# Editing an antibody against a bacterial Hpt protein

The surface this antibody covers on its target, a bacterial Hpt protein, is made of several helical stretches and a short loop. It mixes leucines and aromatic rings with polar and charged side chains.

Target sequence: MMKLPLIDWEKCVELVSGNKDLAKNLLDLFFHHLPLSHNDITSAYDKKDFKRLSDQLHKLYGACCYCAVPTLTQAINQLSEAIKTKQDMMLEKLFQNLNQEIEAVKREYGKWSEEVL

Starting antibody variable domains: VH: EVKLVESGGGLVKPGGSLKLSCAASGFDIEYSIMSWVRQTPEKRLEWVATIIALYDVTYSLDSVKGRFTFFRDNARNTLYLQMSSLRSEDTAMYFCSRRDGLSGFDYWGQGTLVTVSS VL: DVLMTQTPLSLPVGLGDQASISCRSSQSLQGSDGKNYLEWYLQKPGQSPKLLIYKASKRFSGVPDRFSGSGSGTDFTLKISRVEAEDLGVYYCFQGHGTPSTFGGGTKLEIK

Co-folded model of the target and the binder:
């Protein structure tokens, strides 16, 4: 069974026609903005503002279009779907899973910066 | 249905200014990679800029840096190109296009003509 | 900058003939993944350019299989196995692998 990577570098490079410098710049931009996105999502969740939460999840999903972060993308989609279909019992679990995936990609990016640079 | 429509072209004198619009429908410019490509009177195609709207990041020809500014209105789903200090070599048909990361320029507008002449 | 050189500049053909267009880049367009990031576009008279081929050899959706792309590194070829009237226009190669992105000078496909 193939396990999805936290950051799919080869796919990141493919998204920009093999331009490694551009892929790196886009990855750096993604991780620069990620904490702000996470704070906005957490704030919306804590306030039970599900309209704003859906909007912020959609925005973060759009940012994933420039970077291949498949497990985070999956977590975003799962929480977004649960909000749309009013699966209230699932929301806390899926929100915590999203938080875990955000922290996991941040840690992976940190290792990458040390080893690749 | 994906559609792109450019507008705002015209005749201007050297040193003049002009604002081009690229109105999109069928997709969100905010989450897209967009480009401006121009075609000279000699029919040469020249990439001008790529805009990553979500981060307000622009890559452009050195010859247009400082003269061309790119911005968007998400509510109108429209990309803008503000041109200033125009030169005769900026004369071209200006196209906006969507850059699909896995293939290429998959949708193009019809173009808008910019003529820079005394 | 990556210079893209197309030959020929003009290619007169008869309907039903095979056509072959060359594009040479001044730098390799092959990424570390082994893929060749070269695209082909057709601009028919009075129209905007349209994508034909990406990654050197992949046909874009809706492009007939009489169009084929090949090549690697710095040398690329577009072939049309049986030219039809709708194929007439100017063909451009393009690279977005390096910055700035650049087009070839174009090849006009026209009837003999």
């Amino acid at each position: 069974m193939m396990k999805l990577p936290l950051i799919d570098w080869e796919k990141c490079v493919e998204l920009v026609s093999g331009n490694k410098d551009l892929a790196k710049n886009l990855l750096d931009l993604f991780f620069h903005h990620l904490p702000l996105s996470h704070n906005d999502i957490t704030s919306a969740y804590d306030k039970k503002d599900f309209k704003r939460l859906s909007d912020q999840l959609h925005k973060l999903y759009g940012a994933c279009c420039y970077c291949a972060v498949p497990t985070l993308t999956q977590a975003i989609n799962q929480l977004s779907e649960a909000i749309k279909t009013k699966q209230d019992m699932m929301l806390e679990k899926l929100f915590q899973n999203l938080n875990q995936e955000i922290e996991a990609v941040k840690r992976e990016y940190g290792k990458w910066s040390e080893e690749v640079l | 249905e994906v559609k792109l429509v450019e507008s705002g072209g015209g005749l201007v004198k050297p040193g003049g200014s002009l604002k081009l619009s690229c109105a999109a429908s069928g997709f969100d410019i905010e989450y897209s990679i967009m480009s401006w490509v121009r075609q000279t009177p000699e029919k040469r195609l020249e990439w001008v800029a790529t805009i990553i709207a979500l981060y307000d990041v622009t890559y452009s020809l050195d010859s247009v840096k400082g003269r061309f500014t790119f911005f968007r209105d998400n509510a109108r789903n429209t990309l803008y190109l503000q041109m200033s200090s125009l030169r005769s070599e900026d004369t071209a048909m200006y196209f906006c296009s969507r850059r699909d990361g896995l293939s290429g320029f998959d949708y193009w507008g019809q173009g808008t003509l910019v003529t820079v002449s005394s | 900058d990556v210079l893209m050189t197309q030959t020929p500049l003009s290619l007169p053909v008869g309907l039903g003939d095979q056509a072959s267009i060359s594009c040479r880049s001044s730098q390799s367009l092959q990424g570390s993944d082994g893929k060749n990031y070269l695209e082909w576009y057709l601009q028919k008279p009075g129209q905007s350019p349209k994508l034909l081929i990406y990654k050197a050899s992949k046909r874009f959706s809706g492009v007939p299989d009489r169009f084929s792309g090949s090549g690697s590194g710095t040398d690329f070829t577009l072939k049309i196995s049986r030219v039809e009237a709708e194929d007439l226009g100017v063909y451009y190669c393009f690279q977005g692998h390096g910055t700035p992105s650049t087009f070839g000078g174009g090849t006009k496909l026209e009837i003999k």

Antibody residues are marked HC (heavy chain) or LC (light chain) and numbered sequentially along each chain; unmarked residues belong to the target. All structures and outcomes here are computed, not measured, so real binding may differ. Each candidate is built from and compared with the incumbent, the best design so far.

## LC CDR3 and the target's loop

LC His97 rests on Gly18 and hydrogen-bonds with Ser17 and Asn19. What happens with phenylalanine in place of LC His97?

Result: The edit is predicted to boost binding, and this candidate becomes the incumbent. The hydrogen bonds disappear, leaving the contact with Gly18. Glycine leaves the backbone exposed, and a broad, nonpolar ring may cover it well.

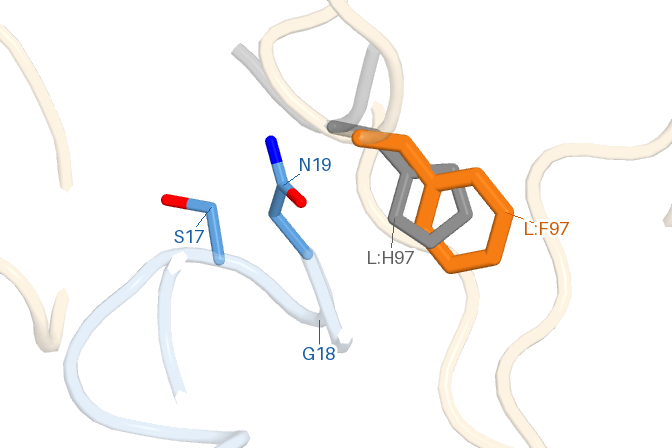
Phenylalanine in place of LC His97 near Ser17, Gly18 and Asn19, with the old side chain gray, the new one orange and target residues blue. Dashes in these pictures mark polar contacts in a single prediction; the description keeps to bonds found in a majority of the models.

Would leucine in place of LC Phe97, which lies against Gly18, do the same job?

Result: This candidate is predicted to bind worse, so phenylalanine stays. Leucine still reaches Gly18, which suggests that a flat face matters here as well as hydrophobicity.

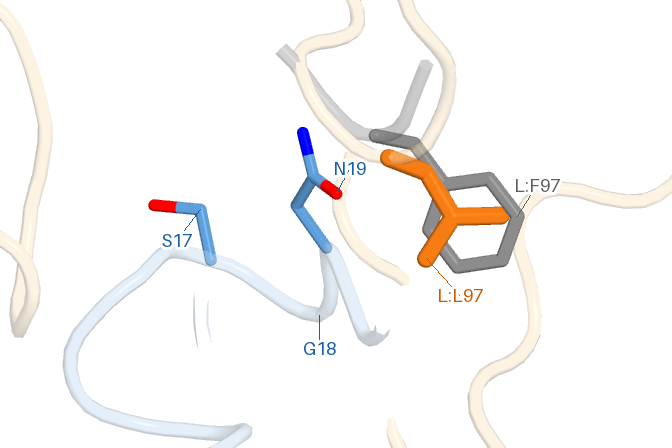
Leucine in place of LC Phe97, beside Ser17, Gly18 and Asn19.

## Around HC CDR1 and CDR3

HC Ile33 leans on Tyr66. How does methionine in place of HC Ile33 fare?

Result: Methionine is predicted to be helpful and is carried forward. It touches Val16 as well as Tyr66, and the backbone of HC Gly101 gains hydrogen bonds to Ser17. The longer, flexible side chain probably spans a gap that isoleucine cannot.

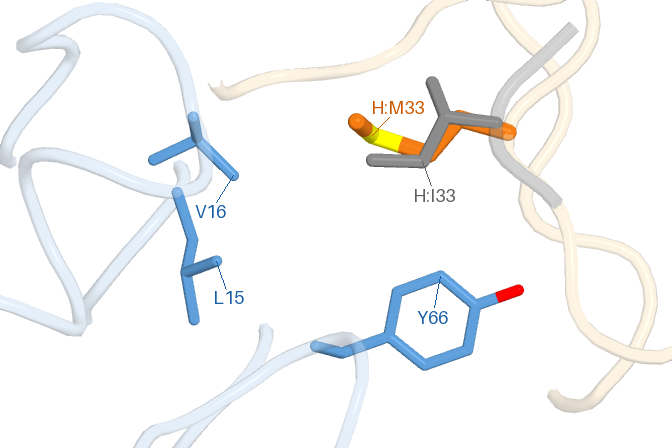
Methionine in place of HC Ile33, with Leu15, Val16 and Tyr66.

With Val16 and Tyr66 both in contact, what about phenylalanine in place of HC Met33?

Result: The edit is predicted to be harmless but no improvement, and methionine remains. The ring keeps both contacts and adds Leu26, while HC Gly101 loses its bonds to Ser17. Gain and loss may cancel.

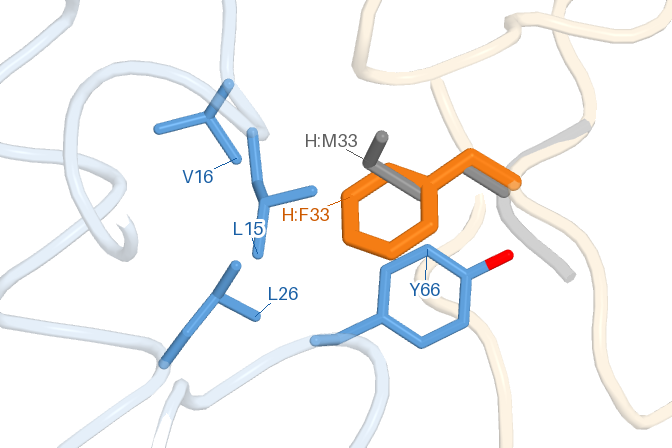
Phenylalanine in place of HC Met33, among Leu15, Val16, Leu26 and Tyr66.

HC Arg99 hydrogen-bonds to Ser17. What if lysine in place of HC Arg99 accompanies phenylalanine in place of HC Met33, the neighbor of Val16 and Tyr66?

Result: Predicted binding is about the same, and the incumbent stands. Phenylalanine again reaches Leu26, and the HC Gly101 bonds again vanish. Lysine, also a long hydrogen-bond donor, keeps the link to Ser17 and seems an adequate substitute.

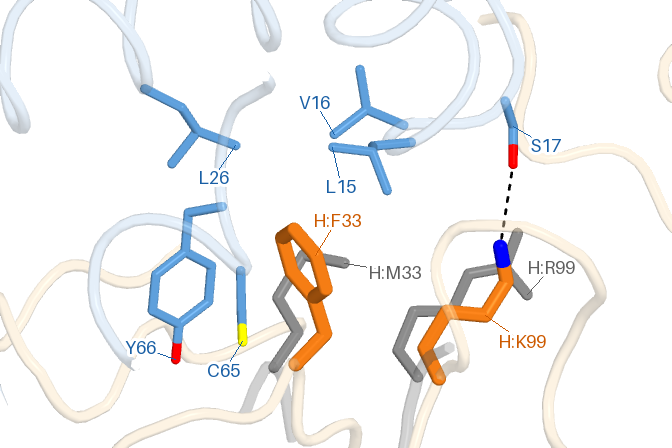
Phenylalanine in place of HC Met33 and lysine in place of HC Arg99, with nearby residues including Val16, Ser17, Leu26 and Tyr66.

HC Ser32 makes a backbone hydrogen bond with Tyr66, and LC Gly98 only grazes Asn19. What comes of asparagine in place of HC Ser32 together with serine in place of LC Gly98?

Result: The pair is predicted to boost binding, and both edits join the incumbent. The contacts at both positions are unchanged and offer no explanation. Neither edit can be credited alone.

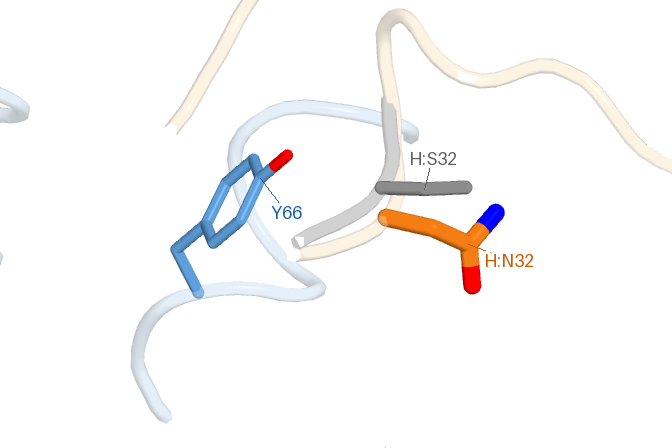
Asparagine in place of HC Ser32, next to Tyr66.

HC Ala53 brushes Tyr66, while HC Arg99 bonds to Ser17. How does a candidate do with leucine in place of HC Ala53 and serine in place of HC Arg99?

Result: Together they are predicted to diminish binding and are dropped. Neither new residue holds a steady contact with the target, and HC Glu30 loses a backbone hydrogen bond with Tyr66. Serine may be too short, or leucine may shift the neighboring loops.

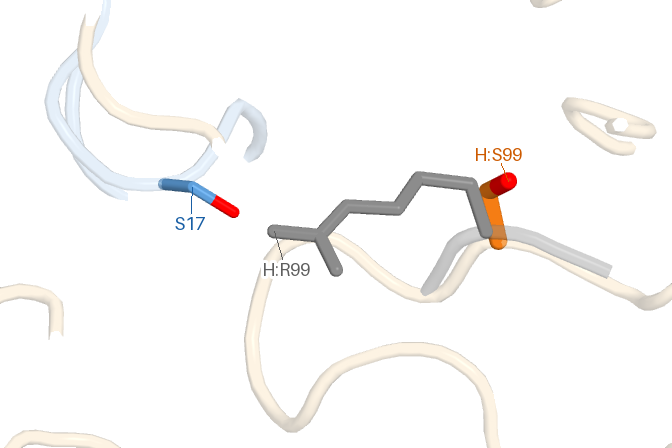
Serine in place of HC Arg99, shown with Ser17.

What does phenylalanine in place of HC Arg99 do, given that it cannot form arginine's hydrogen bond to Ser17?

Result: It is predicted to be harmless, with no gain, so arginine is retained. The ring packs against Ser17 instead. Reaching the loop apparently matters more here than charge or hydrogen bonding.

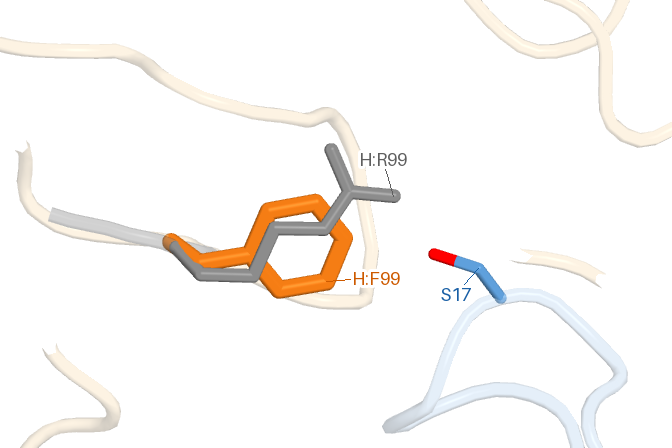
Phenylalanine in place of HC Arg99, facing Ser17.

## HC CDR2 and the helices around Glu14 and His33

HC Leu54 sits on Ala63 and Tyr66, and HC Tyr55 on Leu29 and His33. Can ring and aliphatic side chain trade places, with phenylalanine in place of HC Leu54 and leucine in place of HC Tyr55?

Result: This candidate is predicted to bind far worse and is set aside. HC Phe54 keeps the old contacts, but HC Leu55 exchanges His33 for Leu26. HC Met33 also leaves Val16, and HC Glu30 and HC Gly101 lose backbone bonds. The heavy chain seems to sit differently, though either edit could be responsible.

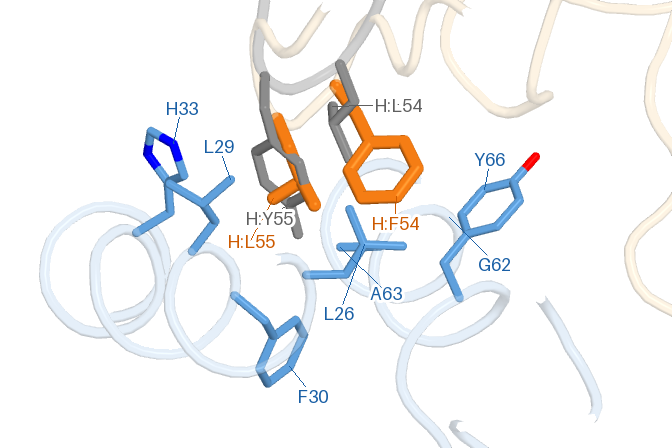
Phenylalanine in place of HC Leu54 and leucine in place of HC Tyr55, with nearby residues including Leu26, Leu29, His33, Ala63 and Tyr66.

HC Leu102 lies against Glu14 and Leu15. Does isoleucine in place of HC Leu102 change anything?

Result: Binding is predicted to be essentially unchanged, and leucine stays. Isoleucine touches the same residues, so the position of the branch appears unimportant.

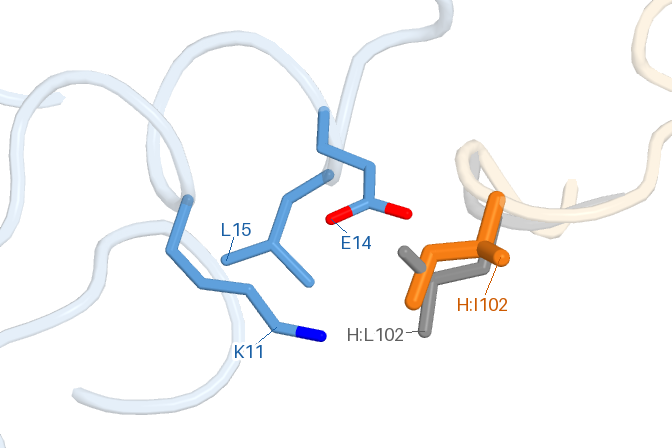
Isoleucine in place of HC Leu102, near Lys11, Glu14 and Leu15.

LC Lys55 packs against Glu14 and forms a salt bridge with it, while LC Thr99 hydrogen-bonds to Asn19. What follows from arginine in place of LC Lys55 and asparagine in place of LC Thr99?

Result: The combination is predicted to be neutral and is not adopted. Some packing on Glu14 goes, but the salt bridge and hydrogen bond survive, probably because each edit preserves the chemistry its partner needs.

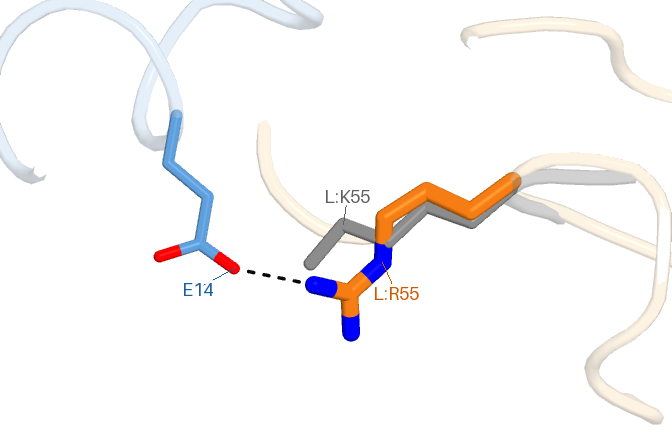
Arginine in place of LC Lys55, opposite Glu14.

HC Tyr55 contacts Leu29 and His33, and LC Tyr37 covers Ser17 and Gly18. What about methionine in place of HC Tyr55 with phenylalanine in place of LC Tyr37?

Result: These edits are predicted to be very harmful, and both tyrosines remain. LC Phe37 preserves its contacts. HC Met55 touches Leu26, Leu29, Phe30 and Ala63 but abandons His33, and HC Leu54 leaves Tyr66. Both candidates lacking HC Tyr55 lose His33 and suffer badly, which implicates that tyrosine, although each carries another edit.

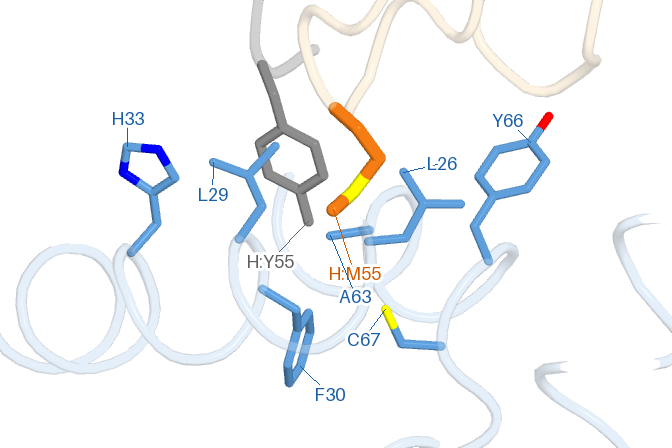
Methionine in place of HC Tyr55, with surrounding residues including Leu26, Leu29, Phe30, His33 and Ala63.

## The CDR1 and CDR3 loops of both chains

In the incumbent, HC Tyr31 rests on Gly62. How does leucine in place of HC Tyr31 compare?

Result: Leucine is predicted to diminish binding and is not kept. It touches His58 as well as Gly62, so the contacts alone do not explain the decline. As at Gly18, a ring may cover a glycine better.

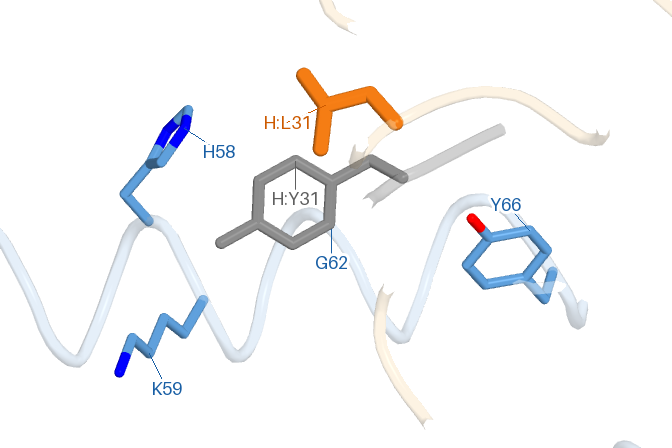
Leucine in place of HC Tyr31, with His58, Lys59, Gly62 and Tyr66.

What happens to the packing against Glu14 and Leu15 with proline in place of HC Leu102?

Result: The edit is predicted to be harmless, without displacing the incumbent. Proline retains only Leu15, suggesting that the Glu14 contact contributes little from this position.

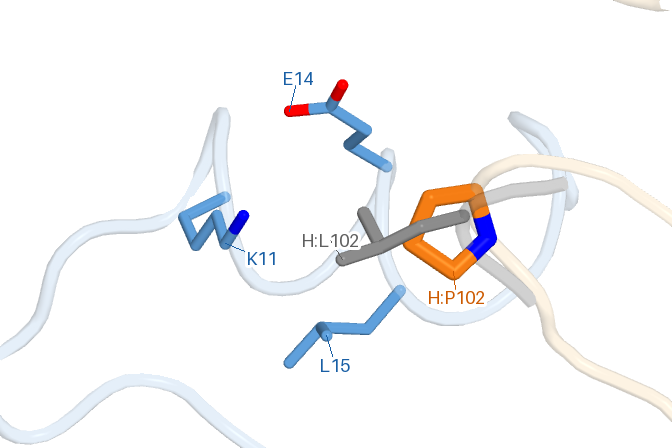
Proline in place of HC Leu102, near Lys11, Glu14 and Leu15.

LC Gly96 skims Val16, Ser17 and Asn19. What if arginine in place of LC Gly96 is combined with leucine in place of HC Tyr31, the ring over Gly62?

Result: The candidate is predicted to bind worse and is discarded. Leucine again touches His58 and Gly62, while arginine makes only glancing contacts. HC Met33 loses Val16, and HC Gly101 loses its Ser17 bonds. Leucine alone is already unfavorable, so arginine's share is unclear, but it provides no rescue.

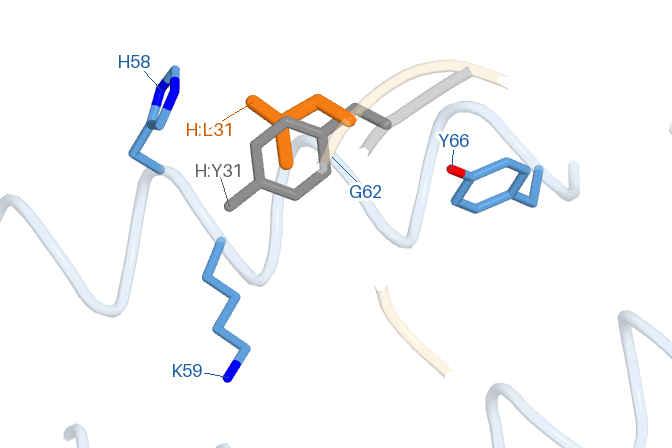
Leucine in place of HC Tyr31 in this paired candidate, with His58, Lys59, Gly62 and Tyr66.

LC Asp33 hardly meets Glu10, and LC Gly96 only skims Val16, Ser17 and Asn19. How do lysine in place of LC Asp33 and tyrosine in place of LC Gly96 fare?

Result: They are predicted to diminish binding sharply, so the incumbent holds. Lysine packs against Glu10 without a salt bridge, and tyrosine presses on Ser17 and gains a backbone hydrogen bond with Asn19. These added contacts do not account for the drop. Bulk at a glycine position might strain the loop, but the edits cannot be separated.

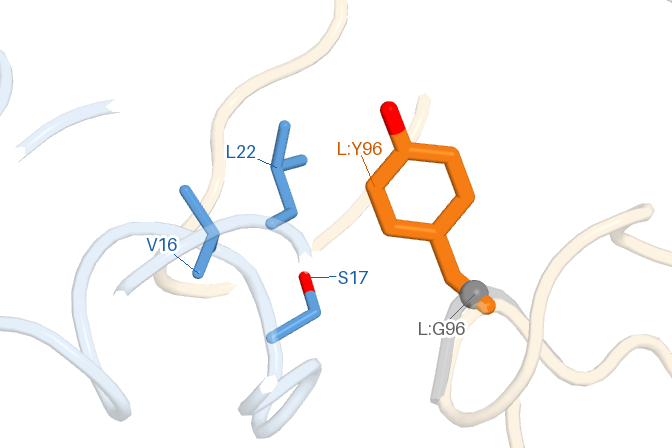
Tyrosine in place of LC Gly96, beside Val16, Ser17 and Leu22.

## The whole interface

The best design carries HC Asn32, HC Met33, LC Phe97 and LC Ser98. It is predicted to bind far better than the starting antibody, with a confidently modelled interface.

Final sequences: VH: EVKLVESGGGLVKPGGSLKLSCAASGFDIEYNMMSWVRQTPEKRLEWVATIIALYDVTYSLDSVKGRFTFFRDNARNTLYLQMSSLRSEDTAMYFCSRRDGLSGFDYWGQGTLVTVSS VL: DVLMTQTPLSLPVGLGDQASISCRSSQSLQGSDGKNYLEWYLQKPGQSPKLLIYKASKRFSGVPDRFSGSGSGTDFTLKISRVEAEDLGVYYCFQGFSTPSTFGGGTKLEIK

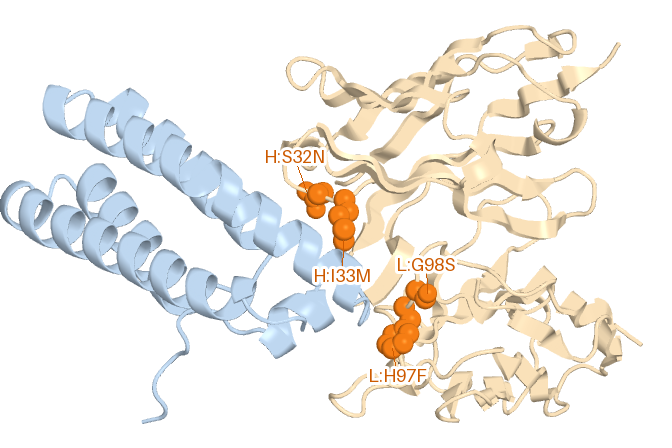
The final complex, with the target pale blue, the antibody pale orange and side chains that differ from the start as orange spheres.

The predictions favor flat rings over the target's glycines: phenylalanine at LC 97 for Gly18 and tyrosine at HC 31 for Gly62. They also favor a large hydrophobic side chain at HC 33, spanning Val16 and Tyr66, and the pairing of HC Asn32 with LC Ser98. HC Ile52, HC Leu54, HC Val57 and HC Tyr59 cover the hydrophobic helical surface, where HC Tyr55 appears important for reaching Leu29 and His33.

Elsewhere the predictions allow more choice. HC 99 accepts arginine, lysine or phenylalanine against Ser17, and HC 102 accepts leucine, isoleucine or proline against Leu15. Glu14 is met by positive charges at LC 35 and LC 55, and Asn19 by a small polar side chain at LC 99.

The predictions disfavor leucine at LC 97 or HC 31. On the less certain evidence of paired edits, they also argue against removing the ring at HC 55, adding bulk at LC 96, or combining a larger HC 53 with a short HC 99. Extra contacts alone do not reliably improve predicted binding.